User: The target is a protein kinase domain from a bilaterian animal, with this sequence: MINEGKWTAPEAANYNRFTTKSDVWSFGILLTEITTYGRTPYPGMTNAEVLQQVDAGYRMPCPPVCPLELYEIMCQCWKADPEKRPTFETLQWKLEDLFNLDVSDYREAGSS
The starting binder is this nanobody: QVQLVESGGGLVQAGGSLKVSCAASGRTSHIAYMAWFRQAPGKEREFVSGINLLGDTYYADSVKGRFTISRDNTKNTVSLQMDSLKPEDTAVYYCAASSTYYDGPLKESNLGYWGQGTQVTVSS

Folding the sequences together gives this model.
Amino acid sequence: MINEGKWTAPEAANYNRFTTKSDVWSFGILLTEITTYGRTPYPGMTNAEVLQQVDAGYRMPCPPVCPLELYEIMCQCWKADPEKRPTFETLQWKLEDLFNLDVSDYREAGSS
Amino acid sequence: QVQLVESGGGLVQAGGSLKVSCAASGRTSHIAYMAWFRQAPGKEREFVSGINLLGDTYYADSVKGRFTISRDNTKNTVSLQMDSLKPEDTAVYYCAASSTYYDGPLKESNLGYWGQGTQVTVSS
Repeated sequence: MINEGKWTAPEAANYNRFTTKSDVWSFGILLTEITTYGRTPYPGMTNAEVLQQVDAGYRMPCPPVCPLELYEIMCQCWKADPEKRPTFETLQWKLEDLFNLDVSDYREAGSS
Repeated sequence: QVQLVESGGGLVQAGGSLKVSCAASGRTSHIAYMAWFRQAPGKEREFVSGINLLGDTYYADSVKGRFTISRDNTKNTVSLQMDSLKPEDTAVYYCAASSTYYDGPLKESNLGYWGQGTQVTVSS
């Protein structure tokens, strides 16, 4: 927990606004690490450069083997407005749907 | 890799309307942002409008309320509806694209793919 600058949502870094939605941002960053087998986010950038570029709208590009639908989930986690980011419940549903192409047969029987 | 072809430019009277379109071909599944830039004679190329992978739209202040960017269902064609045109809107309009997602307007250095441009001329 010593250097979390590249994982920190911009409103948390700039205004100390740490919420469940800032955790959602950090989860999106974690997804880039998973899909790049542990590569540090924003390669070649300092923490200060990252904050400046992210404030201006920059986001990491799609990792080379990452499916477009998974990258879209990352981008939703990185919406500038925290209120427009998905909840963790919504993220769970989106990821289950992505990795289980026919989730309706199993999930509908178990939920509603 | 990605080819961008603009169409729909032309001559129009001030106060009129014009629609320009951009068709992307090639490896279009990697496009995360499509934008319109314009360059008037003697001026630097400037951002006009953009639409990102998630469908969020962005506009330069000079065109906000008059121009509308849209994207077709295939996400390979982007259009710019230009209403209430003024002589200062006269420029070559360029379609551009990036494989990088952005949440905001862009600088021209952020775009890796460019069309040849289409001329829009607004007569006074």
Where do they meet?

Expert: The site combines the target's helical residues Ala56, Leu68, Tyr71, Glu72, Cys75 and Gln76 with its loop residues Gly57, Tyr58, Arg59, Cys62, Lys79 and Ala80. The nanobody reaches it through CDR2 and CDR3, and numbering is sequential along each chain. All structures and effects on binding here are computed, reflecting how a model judges the interface, and none is measured.

User: What does L53P/D103P do to the starting design?

Expert: It is computed to be unfavorable. The binder's Leu53, in CDR2, rests against the target's Leu68, Tyr71 and Glu72. Its Asp103, in CDR3, forms a salt bridge with target Arg59 and hydrogen bonds to the backbone of Gly57 and Ala80. With both prolines, the model cannot place the binder reliably. Proline restricts the backbone and lacks an amide hydrogen, but either replacement could be responsible.

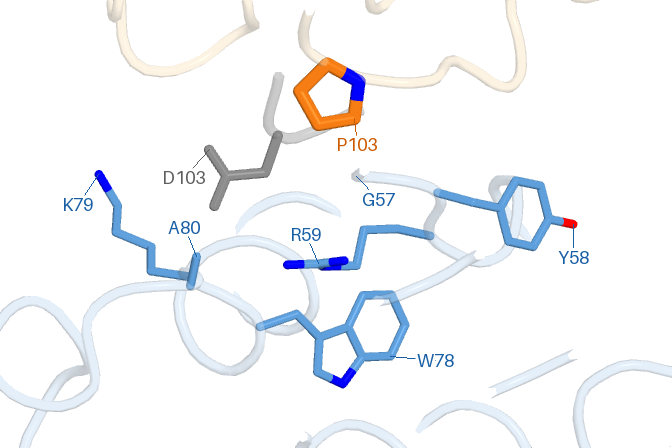
D103P, laid onto the earlier pose near target Gly57, Arg59 and Ala80, with the old side chain gray, the new one orange and target residues blue. Throughout, dashed lines are the polar contacts of just the one model drawn; the discussion ignores those that don't recur across predictions.

User: And L53Q alone?

Expert: Computed binding goes down. Leucine's contacts give way to an uncertain pose. Glutamine is similar in size but polar, so it probably suits the nonpolar surfaces of target Leu68 and Tyr71 less well.

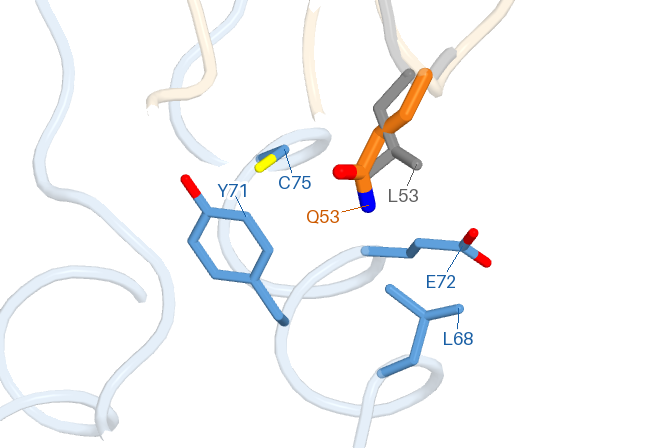
L53Q beside target Leu68, Tyr71, Glu72 and Cys75.

User: How does D56R/D103Y fare?

Expert: The calculation strongly disfavors it. The binder's Asp56, in CDR2, pairs with target Lys79, just as Asp103 pairs with Arg59. This variant removes both acids and yields no dependable pose. An arginine facing a lysine may add repulsion, though the two replacements cannot be separated here.

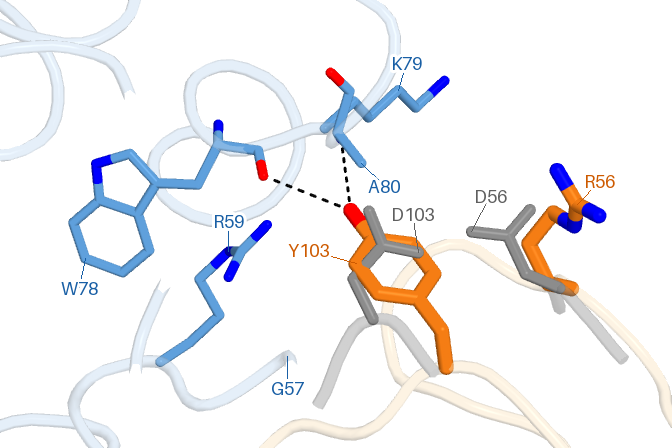
D56R and D103Y near target Gly57, Arg59, Lys79 and Ala80.

User: What about L54E?

Expert: That is computed to be unfavorable. The binder's Leu54, in CDR2, lies against Glu72, Cys75 and Gln76 on a target helix, while the glutamate variant has no clear placement. A likely reason is that it trades nonpolar packing for a negative charge near Glu72.

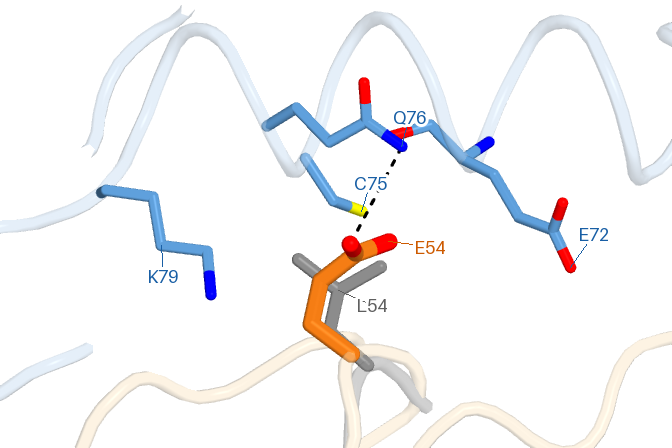
L54E beside target Glu72, Cys75, Gln76 and Lys79.

User: What happens with Y101P?

Expert: Computed binding is essentially unchanged, so the baseline stays. The binder's Tyr101, in CDR3, touches target Arg59, Tyr71 and Cys75 and shares a backbone hydrogen bond with Arg59. Proline still touches Arg59 and Tyr71 but loses the hydrogen bond and Cys75, and binder Leu53 loses contact with target Leu68. The contacts do not explain why this costs so little.

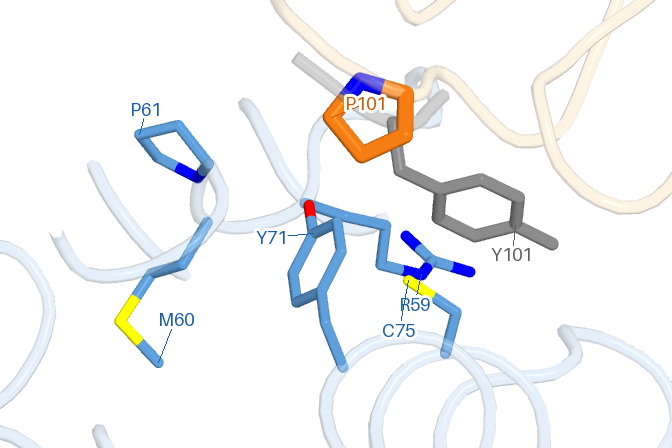
Y101P near target Arg59, Tyr71 and Cys75.

User: And K107P?

Expert: The calculation favors it, and it becomes the baseline. Neither lysine nor proline at this CDR3 position keeps a steady contact with the target, so any effect is presumably indirect. Proline might steady the loop's shape.

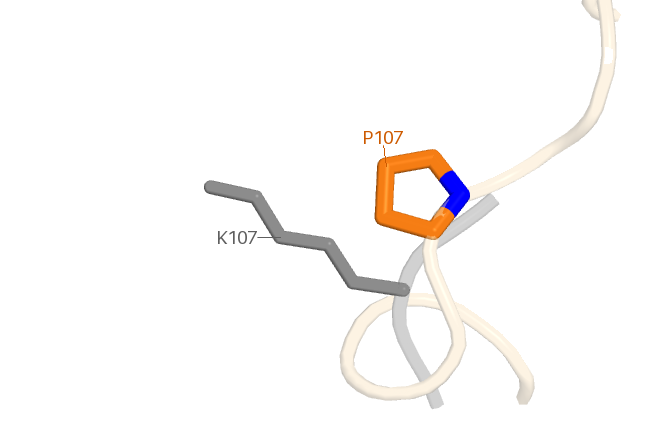
K107P, with no target residue close enough to be drawn.

User: What does L54P do on that baseline?

Expert: Computed binding falls sharply. Leucine's packing against target Glu72, Cys75 and Gln76 is replaced by an unresolved pose. Proline is nonpolar, but it may lack the reach or distort CDR2.

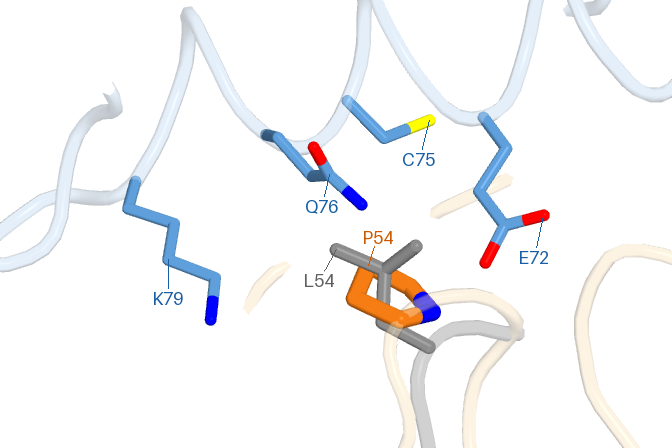
L54P beside target Glu72, Cys75, Gln76 and Lys79.

User: And L54A?

Expert: It is strongly disfavored by the calculation, again without a trustworthy pose. Alanine constrains the backbone much less than proline does, which suggests that losing side-chain bulk against the target helix is damaging in itself.

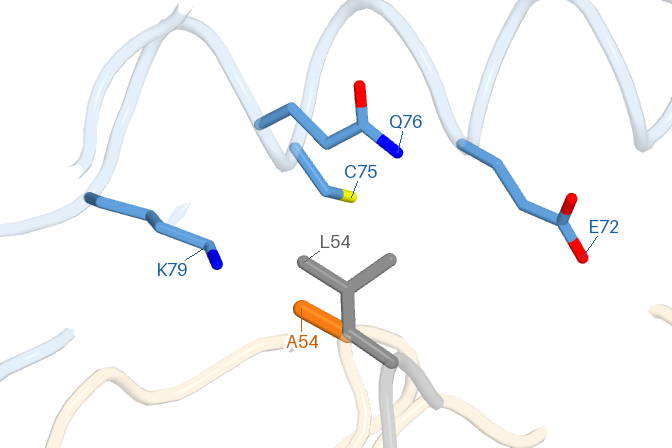
L54A beside target Glu72, Cys75, Gln76 and Lys79.

User: How about D103E?

Expert: Computed binding goes up, and Glu103 joins the baseline. It keeps aspartate's hydrogen bonds to the backbone of target Gly57 and Ala80. The salt bridge with Arg59 is gone, and the longer side chain instead lies against Arg59 and Lys79. The binder's Tyr102 also gains a hydrogen bond to the backbone of target Ala56. These additions may outweigh the lost bridge, while an acid remains in a positively charged neighborhood.

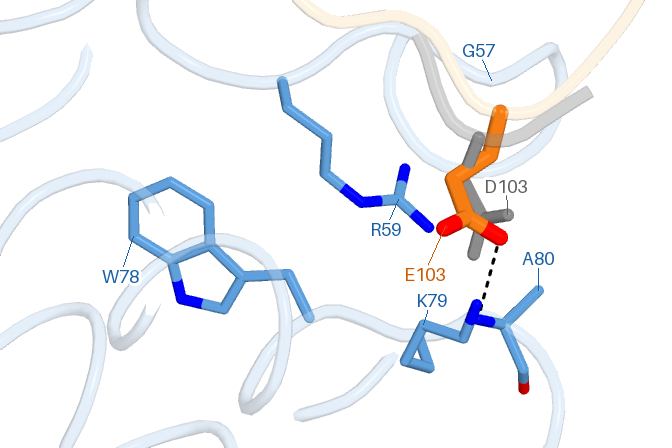
D103E near target Gly57, Arg59, Lys79 and Ala80.

User: What does A32K change?

Expert: It is computed to be favorable and is carried forward. The binder's Ala32, in CDR1, has no lasting target contact, whereas lysine reaches target Leu68 and Tyr71. No salt bridge appears, so the gain plausibly comes from the hydrocarbon part of the side chain. Meanwhile, binder Thr100 stops touching target Tyr58.

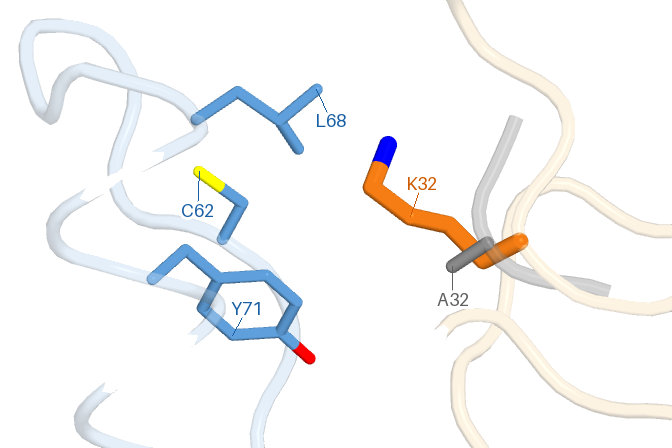
A32K near target Cys62, Leu68 and Tyr71.

User: What about E103D/L111M?

Expert: This pair is favored by the calculation and makes the new baseline. Returning to aspartate restores the salt bridge with target Arg59 and keeps the hydrogen bonds to Gly57 and Ala80, while giving up glutamate's packing on Gly57 and Lys79. Binder position 111, in CDR3, has no steady target contact as leucine or methionine. Since both change together, this does not show that aspartate is the better acid.

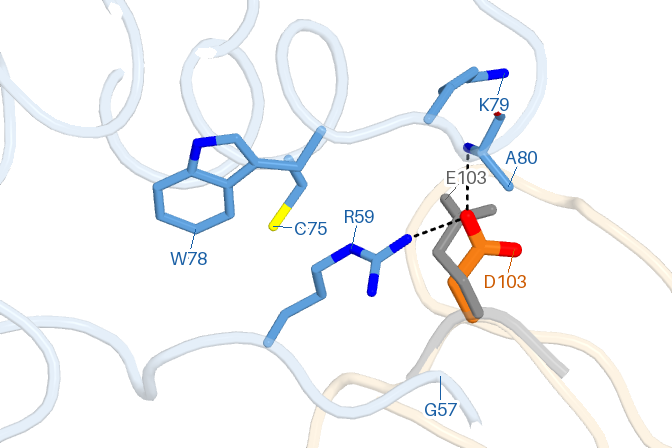
E103D near target Gly57, Arg59, Lys79 and Ala80.

User: How does L53F do?

Expert: Computed binding drops steeply. In this baseline, the binder's Leu53 touches target Tyr71 and Glu72, and phenylalanine adds Leu68 and Cys75. The extra contacts do not account for the drop. Perhaps the rigid ring fits the space poorly, since touching more residues need not mean fitting them better.

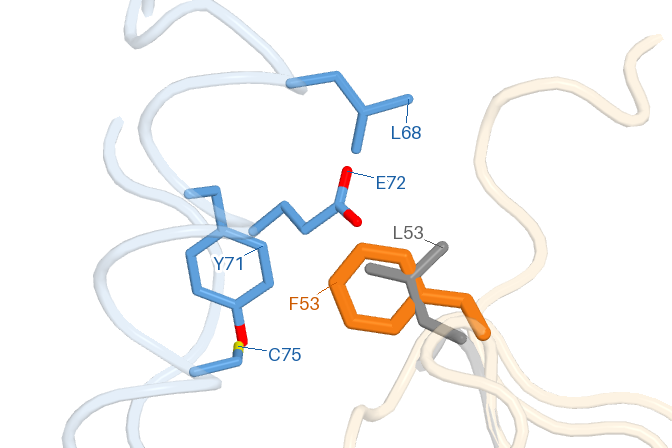
L53F beside target Leu68, Tyr71, Glu72 and Cys75.

User: And D56I?

Expert: It is computed to be highly unfavorable. Isoleucine cannot make aspartate's salt bridge with target Lys79, and the model finds no convincing pose. This time binder position 56 changes alone, which supports the inference that its charge pairing matters.

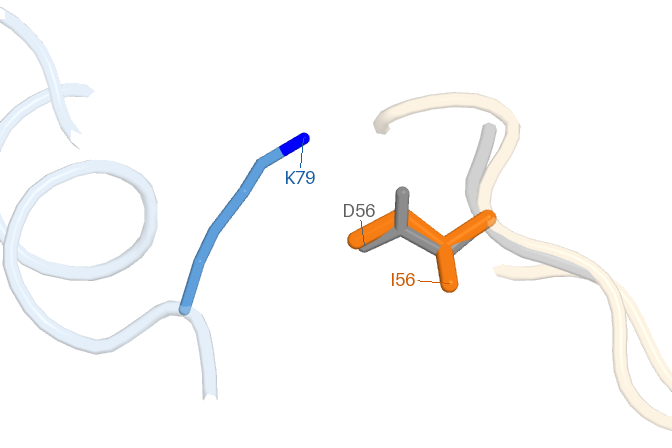
D56I, laid onto the earlier pose, near target Lys79.

User: What does L54Y give?

Expert: A large fall in computed binding. Where leucine fits against target Glu72, Cys75 and Gln76, tyrosine leaves the placement uncertain. Its ring may be too bulky. Together with the alanine result, that suggests a narrow size range at this binder position.

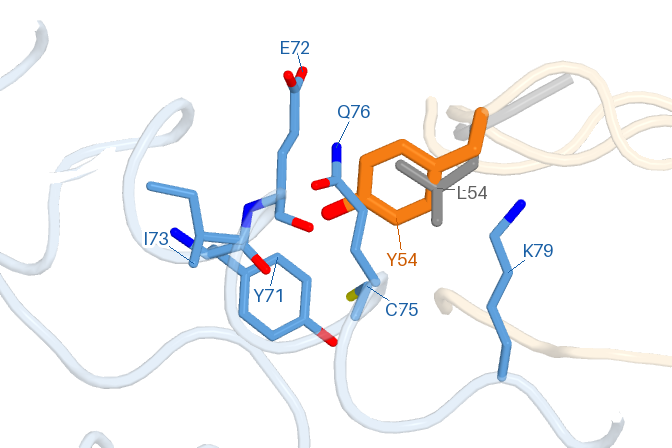
L54Y, laid onto the earlier pose, near target Tyr71, Glu72, Cys75 and Gln76.

User: What about D103Y by itself?

Expert: The calculation disfavors it heavily. Aspartate's links to target Gly57, Arg59 and Ala80 give way to an unreliable pose. Both acids work here in the predictions, so tyrosine's missing charge, its bulk or both are the likely cause.

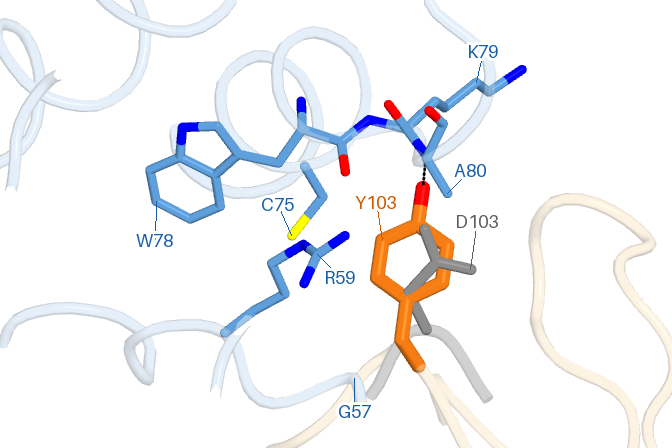
D103Y near target Gly57, Arg59, Lys79 and Ala80.

User: And S29W/L54V?

Expert: Computed binding goes up, and both replacements enter the baseline. In CDR1, Ser29 has no steady target contact, and tryptophan only grazes target Leu68. Val54 keeps leucine's contacts with target Cys75 and Gln76, leaves Glu72 and reaches Lys79. The binder's framework Lys75 now forms a salt bridge with target Glu72. Binder Lys32 regains contact with target Leu68, and binder Asp103 packs against Gly57 but loses its hydrogen bond to Ala80. Valine's compact, branched shape may allow this adjustment, but neither replacement can be credited alone.

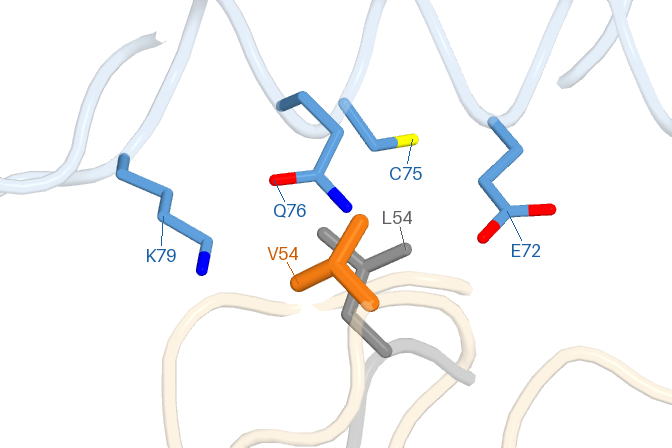
L54V beside target Glu72, Cys75, Gln76 and Lys79.

User: Which design is best overall?

Expert: That variant, which differs from the start by S29W/A32K/L54V/K107P/L111M. Its predicted binding is far better than the starting design's, and its interface is modelled with confidence.
Its sequence is: QVQLVESGGGLVQAGGSLKVSCAASGRTWHIKYMAWFRQAPGKEREFVSGINLVGDTYYADSVKGRFTISRDNTKNTVSLQMDSLKPEDTAVYYCAASSTYYDGPLPESNMGYWGQGTQVTVSS

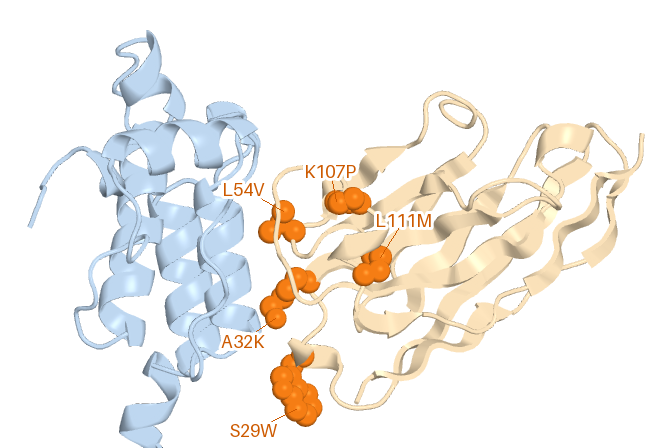
The whole final complex, with the target pale blue, the binder pale orange and the side chains that differ from the start as orange spheres.

User: So what does this target want from a binder?

Expert: Along the target helix from Leu68 to Gln76, the predictions favor medium-sized aliphatic side chains: leucine at binder position 53, and leucine or valine at 54, with valine seen only alongside Trp29. They also favor lysine at binder position 32, reaching target Leu68 and Tyr71, and the best design pairs its framework Lys75 with target Glu72.

Near the target's Arg59 and Lys79, they favor acids: aspartate or glutamate at binder position 103, and aspartate at 56, although that residue's salt bridge is not among the final design's contacts. The binder's Tyr102 and Asp103 hydrogen bond to the backbone of the target stretch from Ala56 to Arg59. Binder Tyr101 adds packing but tolerates proline, and Pro107 is favored without touching the target.

The calculations argue against glutamine or phenylalanine at binder position 53, against alanine, proline, glutamate or tyrosine at 54, and against swapping the acids for isoleucine at 56 or tyrosine at 103.